# Replacements at the Nanobody Interface with a Thermotogota ADP-Ribose Pyrophosphatase

## The covered surface

The surface covered by the binder combined one face of a helix, the strand that followed it and the acidic loop leading into the helix. It belonged to ADP-ribose pyrophosphatase from Thermotogota, an enzyme that hydrolyses ADP-ribose; the sequence studied may be a single domain of it. The binder was a nanobody, a single antibody domain that meets its target mainly through three loops, CDR1 to CDR3. Both the structures and the verdicts on binding came from computation, and none was measured.

Target sequence: MEVQEPKAEKSIQCKEIFTGNIIKVEKHRVKLIDGSESHREVVRHQGAVAVVPVFGDKIILVKQFRFPVNQFLLEIPAGKLEEGEEPELCAVRELKEETGYKAMKLTKLSEMYTSPGFSDEKIHIFLAEVIPDGEPEPDSGEFIEKIELSFQDIVKEILSGKILDGKTIAGVLMAEKHLNI

Starting nanobody sequence: EVQLVESGGGLVRAGGSLRLSCAASLRGLTSDVILVGWFRQDPGKEREFVAAIFWNGDITSYPDSVKGRFTISKDNARNAVYLQMNNLKPEDTAVYYCAVGDNYYTKVSSFDYWGQGTQVTVSS

A model of the two together, with the target as the first chain:
């Protein structure tokens, strides 16, 4: 008599296909839940933070060119976690670097996988009450425009399909619900 | 110039509470970013991050092992930082250190100034 249990796929063999500065690509031979074998292509990523920064009735956003999709996207500030970096402190650092705003209060909204069908990228999403604190300090090669919109305006852009960045859609809508607005 | 003095350690039963204090003289630090942390150390092991707070703000961070049980706070006027430890477990037994750095990171190497430590012992 068999007891139904949750089953996970198990990696039998892992081959590293590519190691870059941002991602690592692996190909796994896996044993499926029925015992048969297949392959999985996996993109490894060390994770990121994203912040919905609220100053008064406005959200501080950034606009930058995203080469993989070949267009400018309007996004909440975000950045990659460094090894051993705490998400809350990373969020404060990235917000300051990209926008020049200082976080005064930080609330965790969620964690999300961006594309779990092939990547382990996870984004920690925060809501921040912020104040201006000098000039942005973007990394070399980053060209970021700061844009401020009301919650109403950015939600309108989301619902009309003009915002294409997933973490921005999720973060803004979660922040709206969290704040009861 | 920078001086850190911990106090409030002692013996407590599992499930109990304890509050640590760090008298923090931070004169001479002019950085916009001042991070005050609590670390703990078992004999023969490396110091482990426990909690952090920005001196010029209220943002805090904790590892999963203490999240929900420990609370870091500060009083700038009294030059003090506190660690409220609730629901203590035997594995929380350690020497606890107060530390200060001028960046965003919680690695031991990121903290330039350290207190002498205070012993916390949690009995079953």
């Amino acid at each position: 008599m068999e007891v139904q249990e949750p089953k996970a796929e198990k990696s039998i063999q892992c081959k590293e296909i590519f190691t870059g500065n941002i991602i690592k690509v692996e190909k796994h031979r896996v044993k499926l839940i029925d015992g048969s074998e297949s392959h999985r292509e996996v993109v490894r990523h060390q994770g990121a933070v994203a912040v919905v920064p609220v100053f008064g009735d406005k959200i501080i956003l950034v606009k930058q060119f995203r080469f993989p999709v070949n267009q400018f996207l309007l996004e909440i500030p975000a950045g990659k976690l460094e090894e051993g970096e705490e998400p809350e402190l990373c969020a404060v650092r990235e917000l300051k670097e990209e926008t020049g705003y200082k976080a005064m209060k930080l609330t965790k909204l969620s964690e999300m996988y961006t594309s779990p069908g092939f990547s382990d990228e996870k984004i920690h999403i925060f809501l921040a009450e912020v104040i201006p604190d000098g000039e942005p300090e973007p990394d070399s090669g980053e060209f970021i425009e700061k844009i401020e919109l009301s919650f109403q305006d950015i939600v309108k852009e989301i619902l009309s399909g003009k915002i294409l960045d997933g973490k921005t859609i999720a973060g803004v809508l979660m922040a709206e619900k969290h704040l009861n607005i | 110039e920078v001086q850190l003095v911990e106090s409030g350690g002692g013996l407590v039963r599992a499930g109990g509470s304890l509050r640590l204090s760090c008298a923090a003289s931070l004169r001479g630090l002019t950085s916009d970013v001042i991070l005050v942390g609590w670390f703990r150390q078992d004999p023969g092991k490396e110091r482990e991050f426990v909690a952090a707070i920005f001196w010029n703000g209220d943002i805090t961070s904790y590892p999963d092992s203490v999240k929900g049980r420990f609370t870091i706070s500060k009083d700038n006027a009294r030059n003090a930082v506190y660690l409220q430890m609730n629901n203590l477990k035997p594995e929380d037994t350690a020497v606890y250190y107060c530390a200060v750095g001028d960046n965003y990171y919680t690695k031991v190497s990121s903290f330039d100034y350290w207190g002498q430590g205070t012993q916390v012992t949690v009995s079953s």

Residues were numbered sequentially along each chain, not by an antibody scheme. On the target, the loop supplied Glu82, Gly84, Glu85 and Glu86, the helix Glu88, Leu89, Val92 and Arg93, and the strand Lys102 to Leu106. The surface was thus a nonpolar strip bordered by charge.

In the starting model, CDR2 of the binder crossed the middle of this site. Its Phe54 lay against target Leu89 and Val92, Ile59 reached Val92 and the strand, and Ser61 hydrogen-bonded to Glu88. From CDR3, Tyr104 covered Val92 and Arg93, while Tyr105 hydrogen-bonded to Glu82 and Arg93. Leu35 of CDR1 touched Leu89, and framework Phe49 and CDR3 Thr106 both met Glu86. This design was the first current lead.

## CDR2 and the helix

The first mutant carried F54L, in CDR2. Phe54 of the binder had rested on target Leu89 and Val92, its ring filling part of the nonpolar strip.

Predicted affinity was essentially unchanged, and the current lead stayed as it was. Leu54 kept the contact with Leu89 but lost the one with Val92. The smaller side chain was still nonpolar, which probably explains why so little changed.

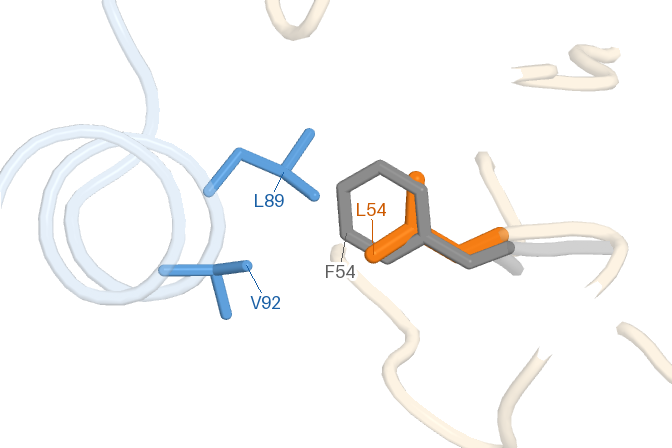
Close-up of F54L, with the old side chain in gray, the new one in orange and target residues Leu89 and Val92 in blue. Here and below, any dashes link polar atoms that lie close in one sampled model; the text goes by what most predictions agree on, which may be fewer bonds.

## CDR1 and CDR3 around the helix

The next mutant combined L35G in CDR1 with Y104H and T106R in CDR3. In the current lead, Leu35 touched target Leu89, Tyr104 covered Val92 and Arg93, and Thr106 lay against Glu86.

The combination was predicted to bind far worse and was not carried forward. The model gave no reliable placement for the mutant, so no new contacts could be read. Loss of the nonpolar side chain at position 35 may have contributed, but the three replacements could not be separated.

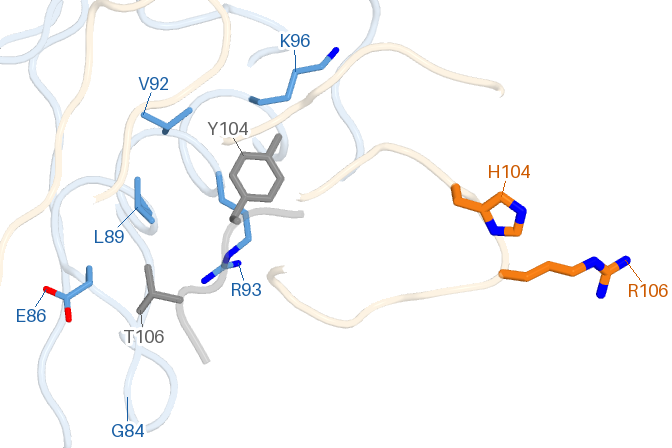
Close-up of Y104H and T106R laid onto the earlier design's pose, with target residues including Glu86, Val92 and Arg93.

## CDR2 beside the strand

Three CDR2 replacements then came together: N56D, D58E and T60S. Asn56 had hydrogen-bonded to target Lys102 through its own backbone. Asp58 had only grazed Met104, and Thr60 had only grazed Glu88.

This mutant was predicted to improve binding, and it became the current lead. Asp56 now formed a salt bridge with Lys102, and Glu58 shared a backbone-to-backbone hydrogen bond with Met104, while Ser60 still made only marginal contact with Glu88. An acid facing a lysine is a plausible source of gain, though the model did not show which of the three replacements mattered.

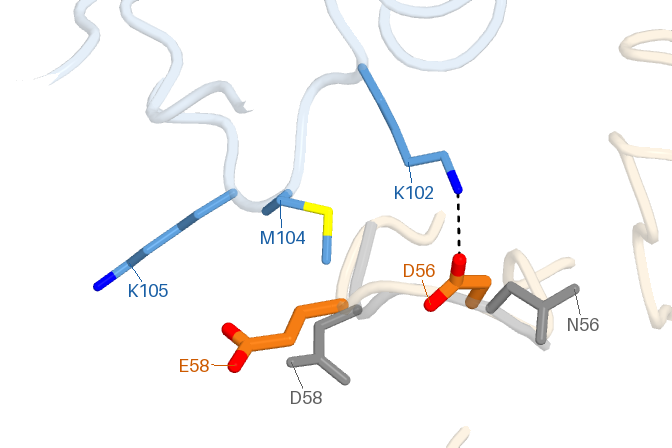
Close-up of N56D and D58E, with target residues Lys102, Met104 and Lys105.

## The paired tyrosines of CDR3

Y104I and Y105G were next introduced together. Tyr104 of the binder covered target Val92 and Arg93; its neighbor Tyr105 hydrogen-bonded to Glu82 and Arg93 and also lay against Glu82 and Glu85.

Predicted affinity fell sharply, and the current lead was retained. No dependable pose was obtained. The pair of replacements removed two aromatic side chains, and glycine has no side chain with which to replace tyrosine's hydrogen bonds; either loss could have been responsible.

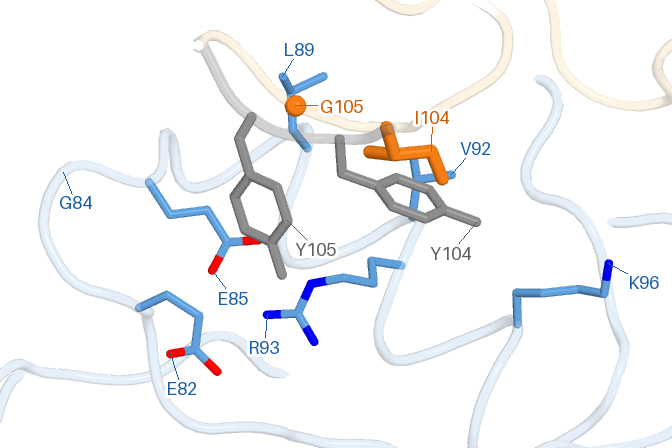
Close-up of Y104I and Y105G, with target residues including Glu82, Glu85, Val92 and Arg93.

## The nonpolar center of CDR2

The following mutant joined F54R to I59Y. Phe54 touched target Leu89 and Val92. Ile59 had the broadest nonpolar contact in the loop, spanning Val92 on the helix and Ala103, Met104, Lys105 and Leu106 on the strand.

The double replacement was computed to be highly unfavorable and was set aside. Its placement was too uncertain for contacts to be assigned. Arginine would have brought a positive charge to a spot where phenylalanine had met leucine and valine, a likely handicap, but the share due to I59Y remained unknown.

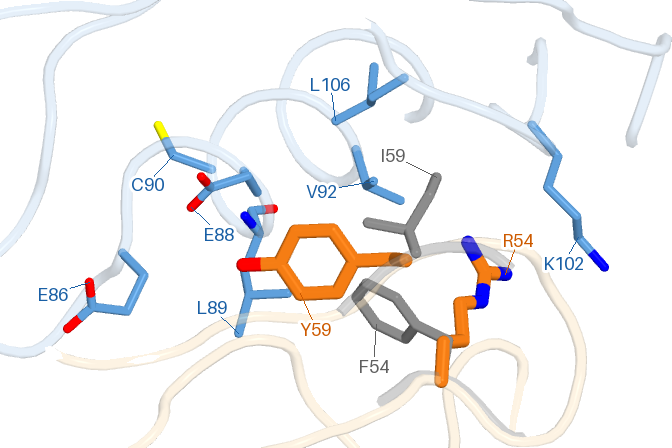
Close-up of I59Y and F54R laid onto the earlier design's pose, with target residues including Leu89, Val92 and Leu106.

Position 54 was then altered alone, by F54G. The replacement took away the whole side chain that had met target Leu89 and Val92.

Binding was predicted to be far worse, so Phe54 remained in the current lead. Again the model offered no trustworthy pose. Because this was a single replacement, the fall could be traced to position 54, and the missing nonpolar side chain is the simplest explanation.

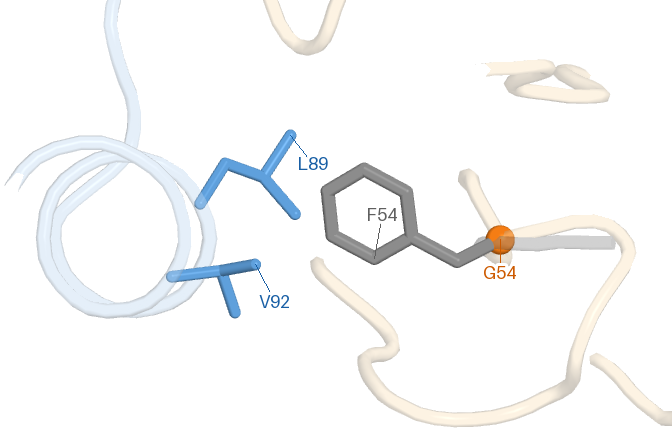
Close-up of F54G laid onto the earlier design's pose, with target residues Leu89 and Val92.

F54L returned in the next mutant, this time with D112G near the end of CDR3. Phe54 still touched target Leu89 and Val92, whereas Asp112 had no lasting contact with the target.

The pair was predicted to bind better, and both replacements were carried forward. Leu54 now touched both Leu89 and Val92, and Gly112, like Asp112, touched nothing steadily. The contacts did not account for the gain, which could have come from either replacement or from both.

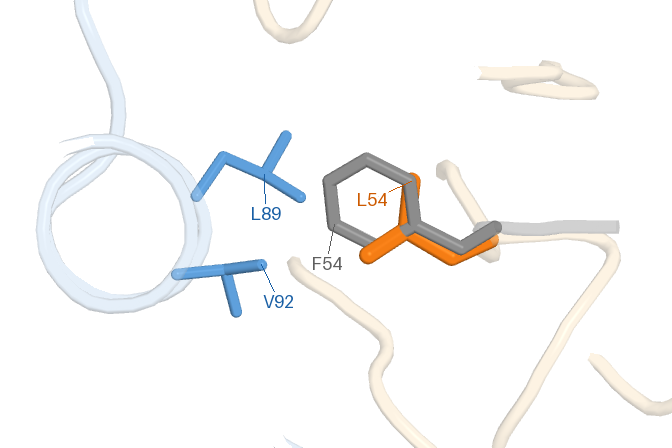
Close-up of F54L, with target residues Leu89 and Val92.

## Three loops around the helix

A mutant spanning all three loops carried L35R, I59F and Y104E. Leu35 had touched target Leu89, Ile59 had bridged Val92 and the strand, and Tyr104 had covered Val92 and Arg93.

Together the replacements were predicted to impair binding severely, and the current lead stood. No pose was firm enough to interpret. Two charged side chains had replaced residues that touched nonpolar parts of the target, which may have been costly, but the effect of I59F could not be isolated.

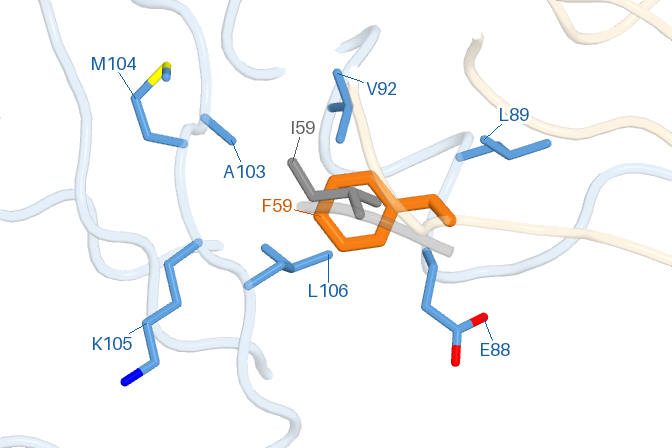
Close-up of I59F, with target residues including Val92, Met104 and Leu106.

## The strand contact and the acidic loop

E58D and T106L were tried together. Glu58 of the binder held its backbone-to-backbone hydrogen bond with target Met104, and Thr106 only brushed Gly84, Glu86 and Leu89.

Predicted affinity dropped by a large margin, and neither replacement was kept. Yet Asp58 preserved the backbone hydrogen bond, and Leu106 touched Glu86 and Leu89 more fully than threonine had. The listed contacts therefore did not explain the fall.

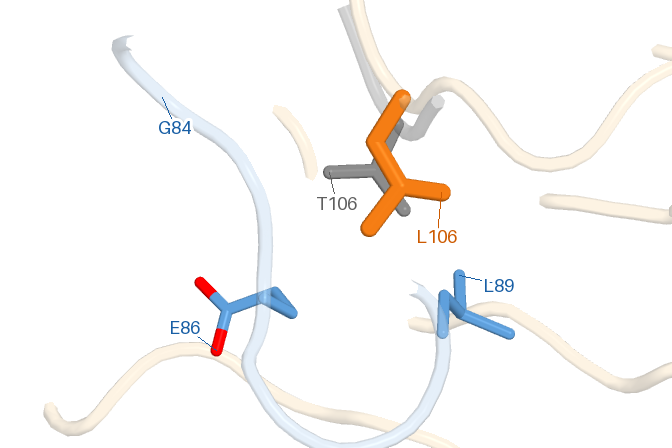
Close-up of T106L, with target residues Gly84, Glu86 and Leu89.

The next mutant carried only G57A, in CDR2. Gly57 had made no more than slight contact with target Met104.

This single replacement was computed to be favorable, and it entered the current lead. Ala57 now lay firmly against Met104, although the salt bridge between Asp56 and Lys102 disappeared from the model. The added methyl group probably helped by enlarging the nonpolar contact, and the salt bridge was evidently not required for the predicted gain.

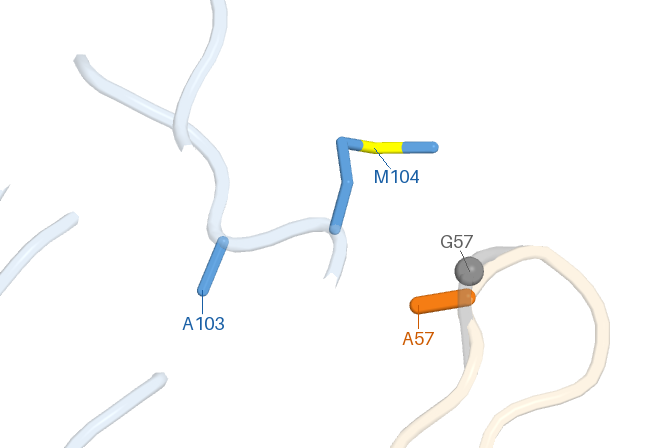
Close-up of G57A, with target residues Ala103 and Met104.

## CDR2 between helix and strand

L54Q then put a polar side chain at position 54. Leu54 in the current lead had touched target Leu89 and Val92.

The mutant was predicted to bind worse, and leucine was retained. Gln54 made only faint contact with the same two residues. A polar amide is poorly suited to a nonpolar patch, which probably accounts for the loss.

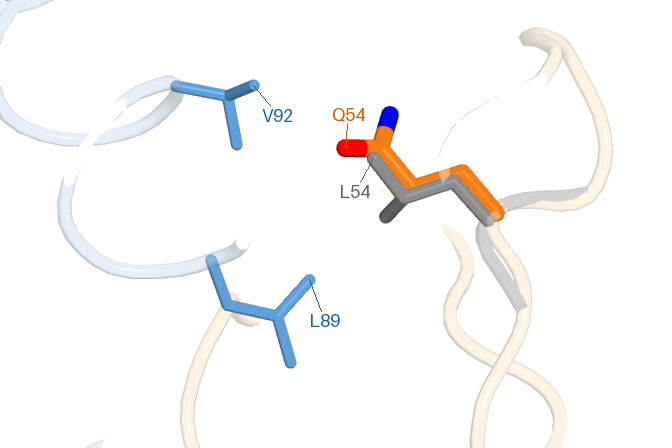
Close-up of L54Q, with target residues Leu89 and Val92.

Farther along CDR2, S60P replaced a residue that had only grazed target Glu88.

Predicted affinity again fell, and Ser60 stayed. Pro60 still grazed Glu88, but its neighbors changed: Glu58 lost its backbone hydrogen bond with Met104, and Ile59 lost its contacts with Val92 and Met104. The salt bridge from Asp56 to Lys102 returned without rescuing the prediction. Proline's rigidity may have disturbed the loop around it.

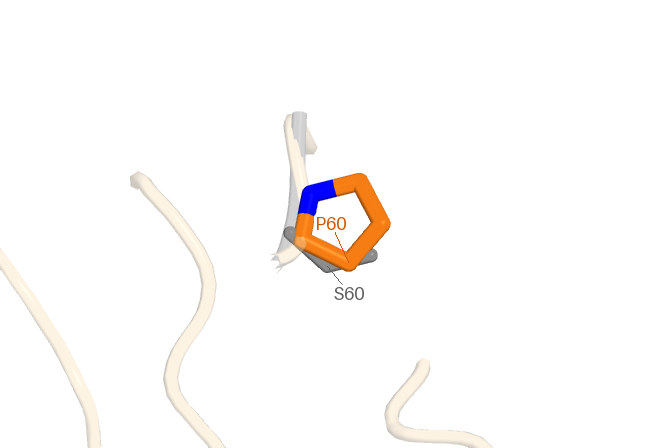
Close-up of S60P, in which no target residue is close enough to be drawn.

I59K, S60Q and Y104N formed the next combination. Ile59 had spanned target Val92 and residues 103 to 106, Ser60 had grazed Glu88, and Tyr104 had covered Val92 and Arg93.

The mutant was predicted to bind far worse and was rejected. The binder also adopted a different pose, in which Lys59 met Glu86 and Glu88, Gln60 grazed Glu86 and Leu89, and Asn104 touched Arg93 and hydrogen-bonded to Glu97. Lysine probably favored the acidic residues over the nonpolar strip, but no single replacement could be blamed.

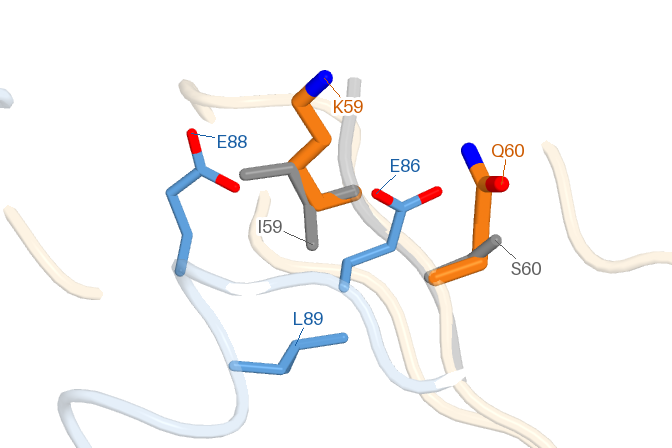
Close-up of I59K and S60Q, with the old binder laid onto the new pose and target residues Glu86, Glu88 and Leu89.

## CDR3 over the helix and loop

Both CDR3 tyrosines changed again in Y104M/Y105N. Tyr104 had covered target Val92 and Arg93, and Tyr105 had hydrogen-bonded to Glu82 and Arg93 while resting on both and on Glu85.

The pair was computed to be unfavorable, and the tyrosines remained. Met104 touched Leu89 and Val92, but Asn105 kept no steady contact. Methionine thus preserved some nonpolar contact, and the missing interactions at position 105 offer a reasonable, though unproven, explanation.

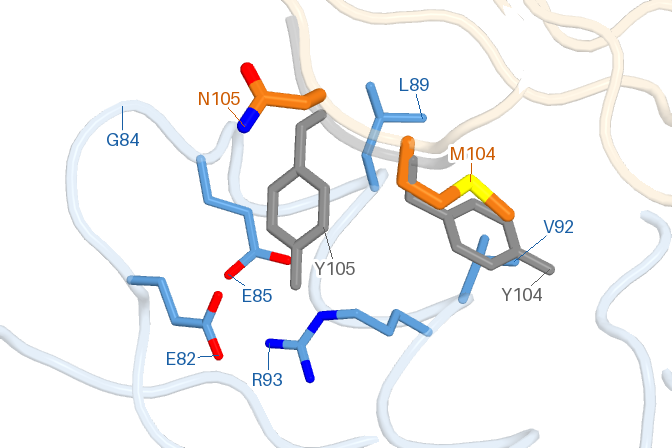
Close-up of Y104M and Y105N, with target residues including Glu82, Glu85, Val92 and Arg93.

Y104Q altered the first tyrosine by itself. The residue it replaced had rested on target Val92 and Arg93.

Binding was predicted to weaken, and Tyr104 was kept. Gln104 hydrogen-bonded to Glu85 and touched Glu85, Leu89 and Arg93, but no longer Val92. Elsewhere, Tyr105 lost both its hydrogen bond and its packing with Arg93, and Ser61 lost Leu89. The new polar contact probably did not repay the loss of the aromatic ring and these neighboring interactions.

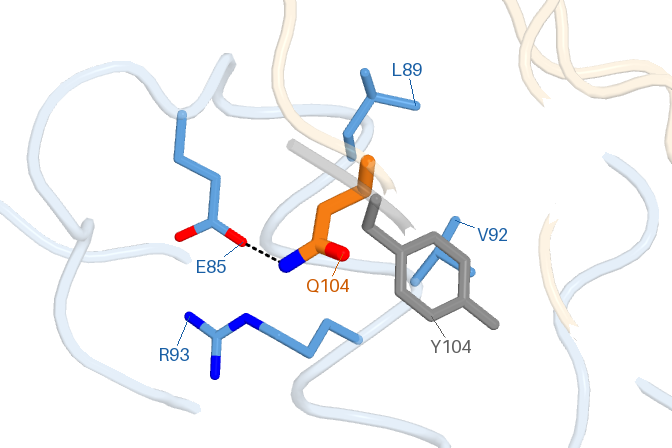
Close-up of Y104Q, with target residues Glu85, Leu89, Val92 and Arg93.

## The ends of CDR2 and CDR1

E58I and S61N were combined in CDR2. Glu58 held the backbone hydrogen bond with target Met104; Ser61 hydrogen-bonded to Glu86 and Glu88 and also touched Leu89.

The double mutant was predicted to bind much worse, leaving the current lead in place. Ile58 kept the backbone bond, but Asn61 retained a hydrogen bond only to Glu88 and lost Leu89. Phe49 lost its contact with Glu86 and Tyr105 its packing on Arg93, while the Asp56–Lys102 salt bridge reappeared. The bulkier Asn61 may have fitted less well, but E58I could also have contributed.

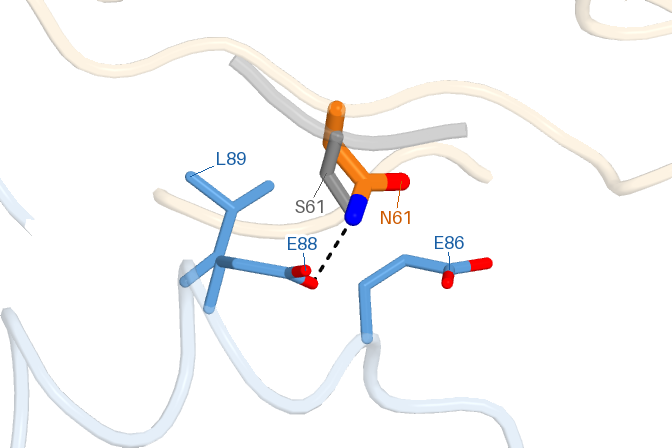
Close-up of S61N, with target residues Glu86, Glu88 and Leu89.

In CDR1, V36I replaced a valine that had no steady contact with the target.

Predicted affinity was effectively level, and Val36 was retained. Ile36 made no steady contact either, consistent with a small change in nonpolar bulk away from the interface.

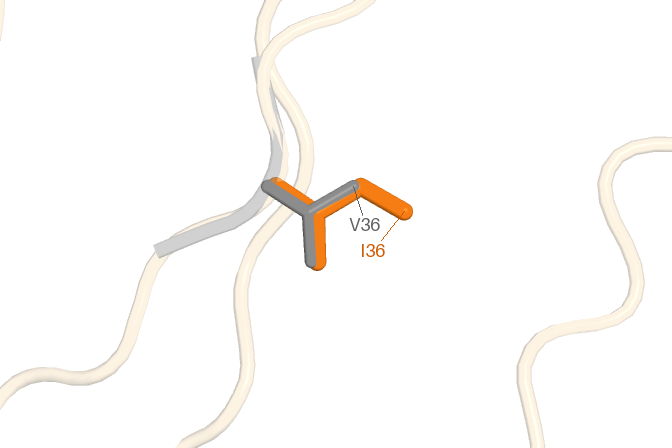
Close-up of V36I, in which no target residue is close enough to be drawn.

## The assembled complex

The best design overall was therefore the G57A mutant, which differed from the starting nanobody by F54L, N56D, G57A, D58E, T60S and D112G. Its predicted affinity was far higher than that of the starting design, and its interface was modelled with confidence.

Final nanobody sequence: EVQLVESGGGLVRAGGSLRLSCAASLRGLTSDVILVGWFRQDPGKEREFVAAILWDAEISSYPDSVKGRFTISKDNARNAVYLQMNNLKPEDTAVYYCAVGDNYYTKVSSFGYWGQGTQVTVSS

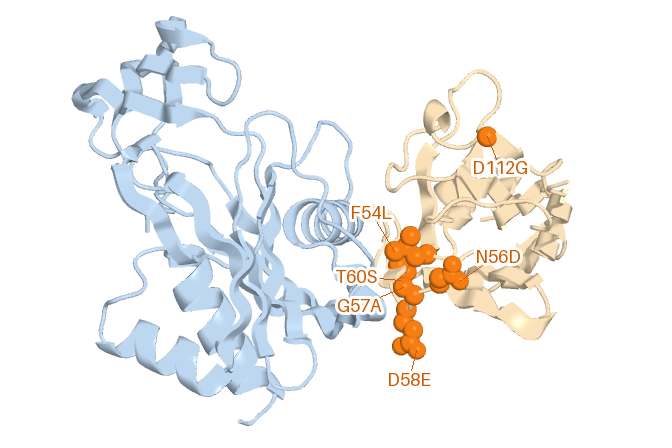
The whole final complex, with the target in pale blue, the binder in pale orange and the side chains that differ from the start as orange spheres.

## What this surface asks of a binder

The predictions favored a nonpolar CDR2 center. At position 54, leucine or phenylalanine suited target Leu89 and Val92, while glycine and glutamine alone were both unfavorable. Isoleucine was the best-supported choice at 59, although tyrosine, phenylalanine and lysine were tried only alongside other replacements. Alanine at 57 gained contact with Met104 and was favored on its own.

In CDR3, the predictions supported an aromatic tyrosine at 104, since glutamine alone weakened binding. Tyr105, with its links to Glu82 and Arg93, also appeared worth keeping, but it was never varied alone. The same caution applied to Leu35, Thr106 and Ser61, whose replacements were predicted to do poorly only in combinations.

Along the strand, position 58 joined Met104 through its backbone, yet keeping that bond did not guarantee good predicted binding. Serine at 60 was preferred to proline. Aspartate at 56 could pair with Lys102, but the best design lacked that salt bridge, so it was at most an optional gain. Overall, the predictions favored preserving the nonpolar center and its flanking tyrosines, and avoiding polar or missing side chains at 54 and proline at 60.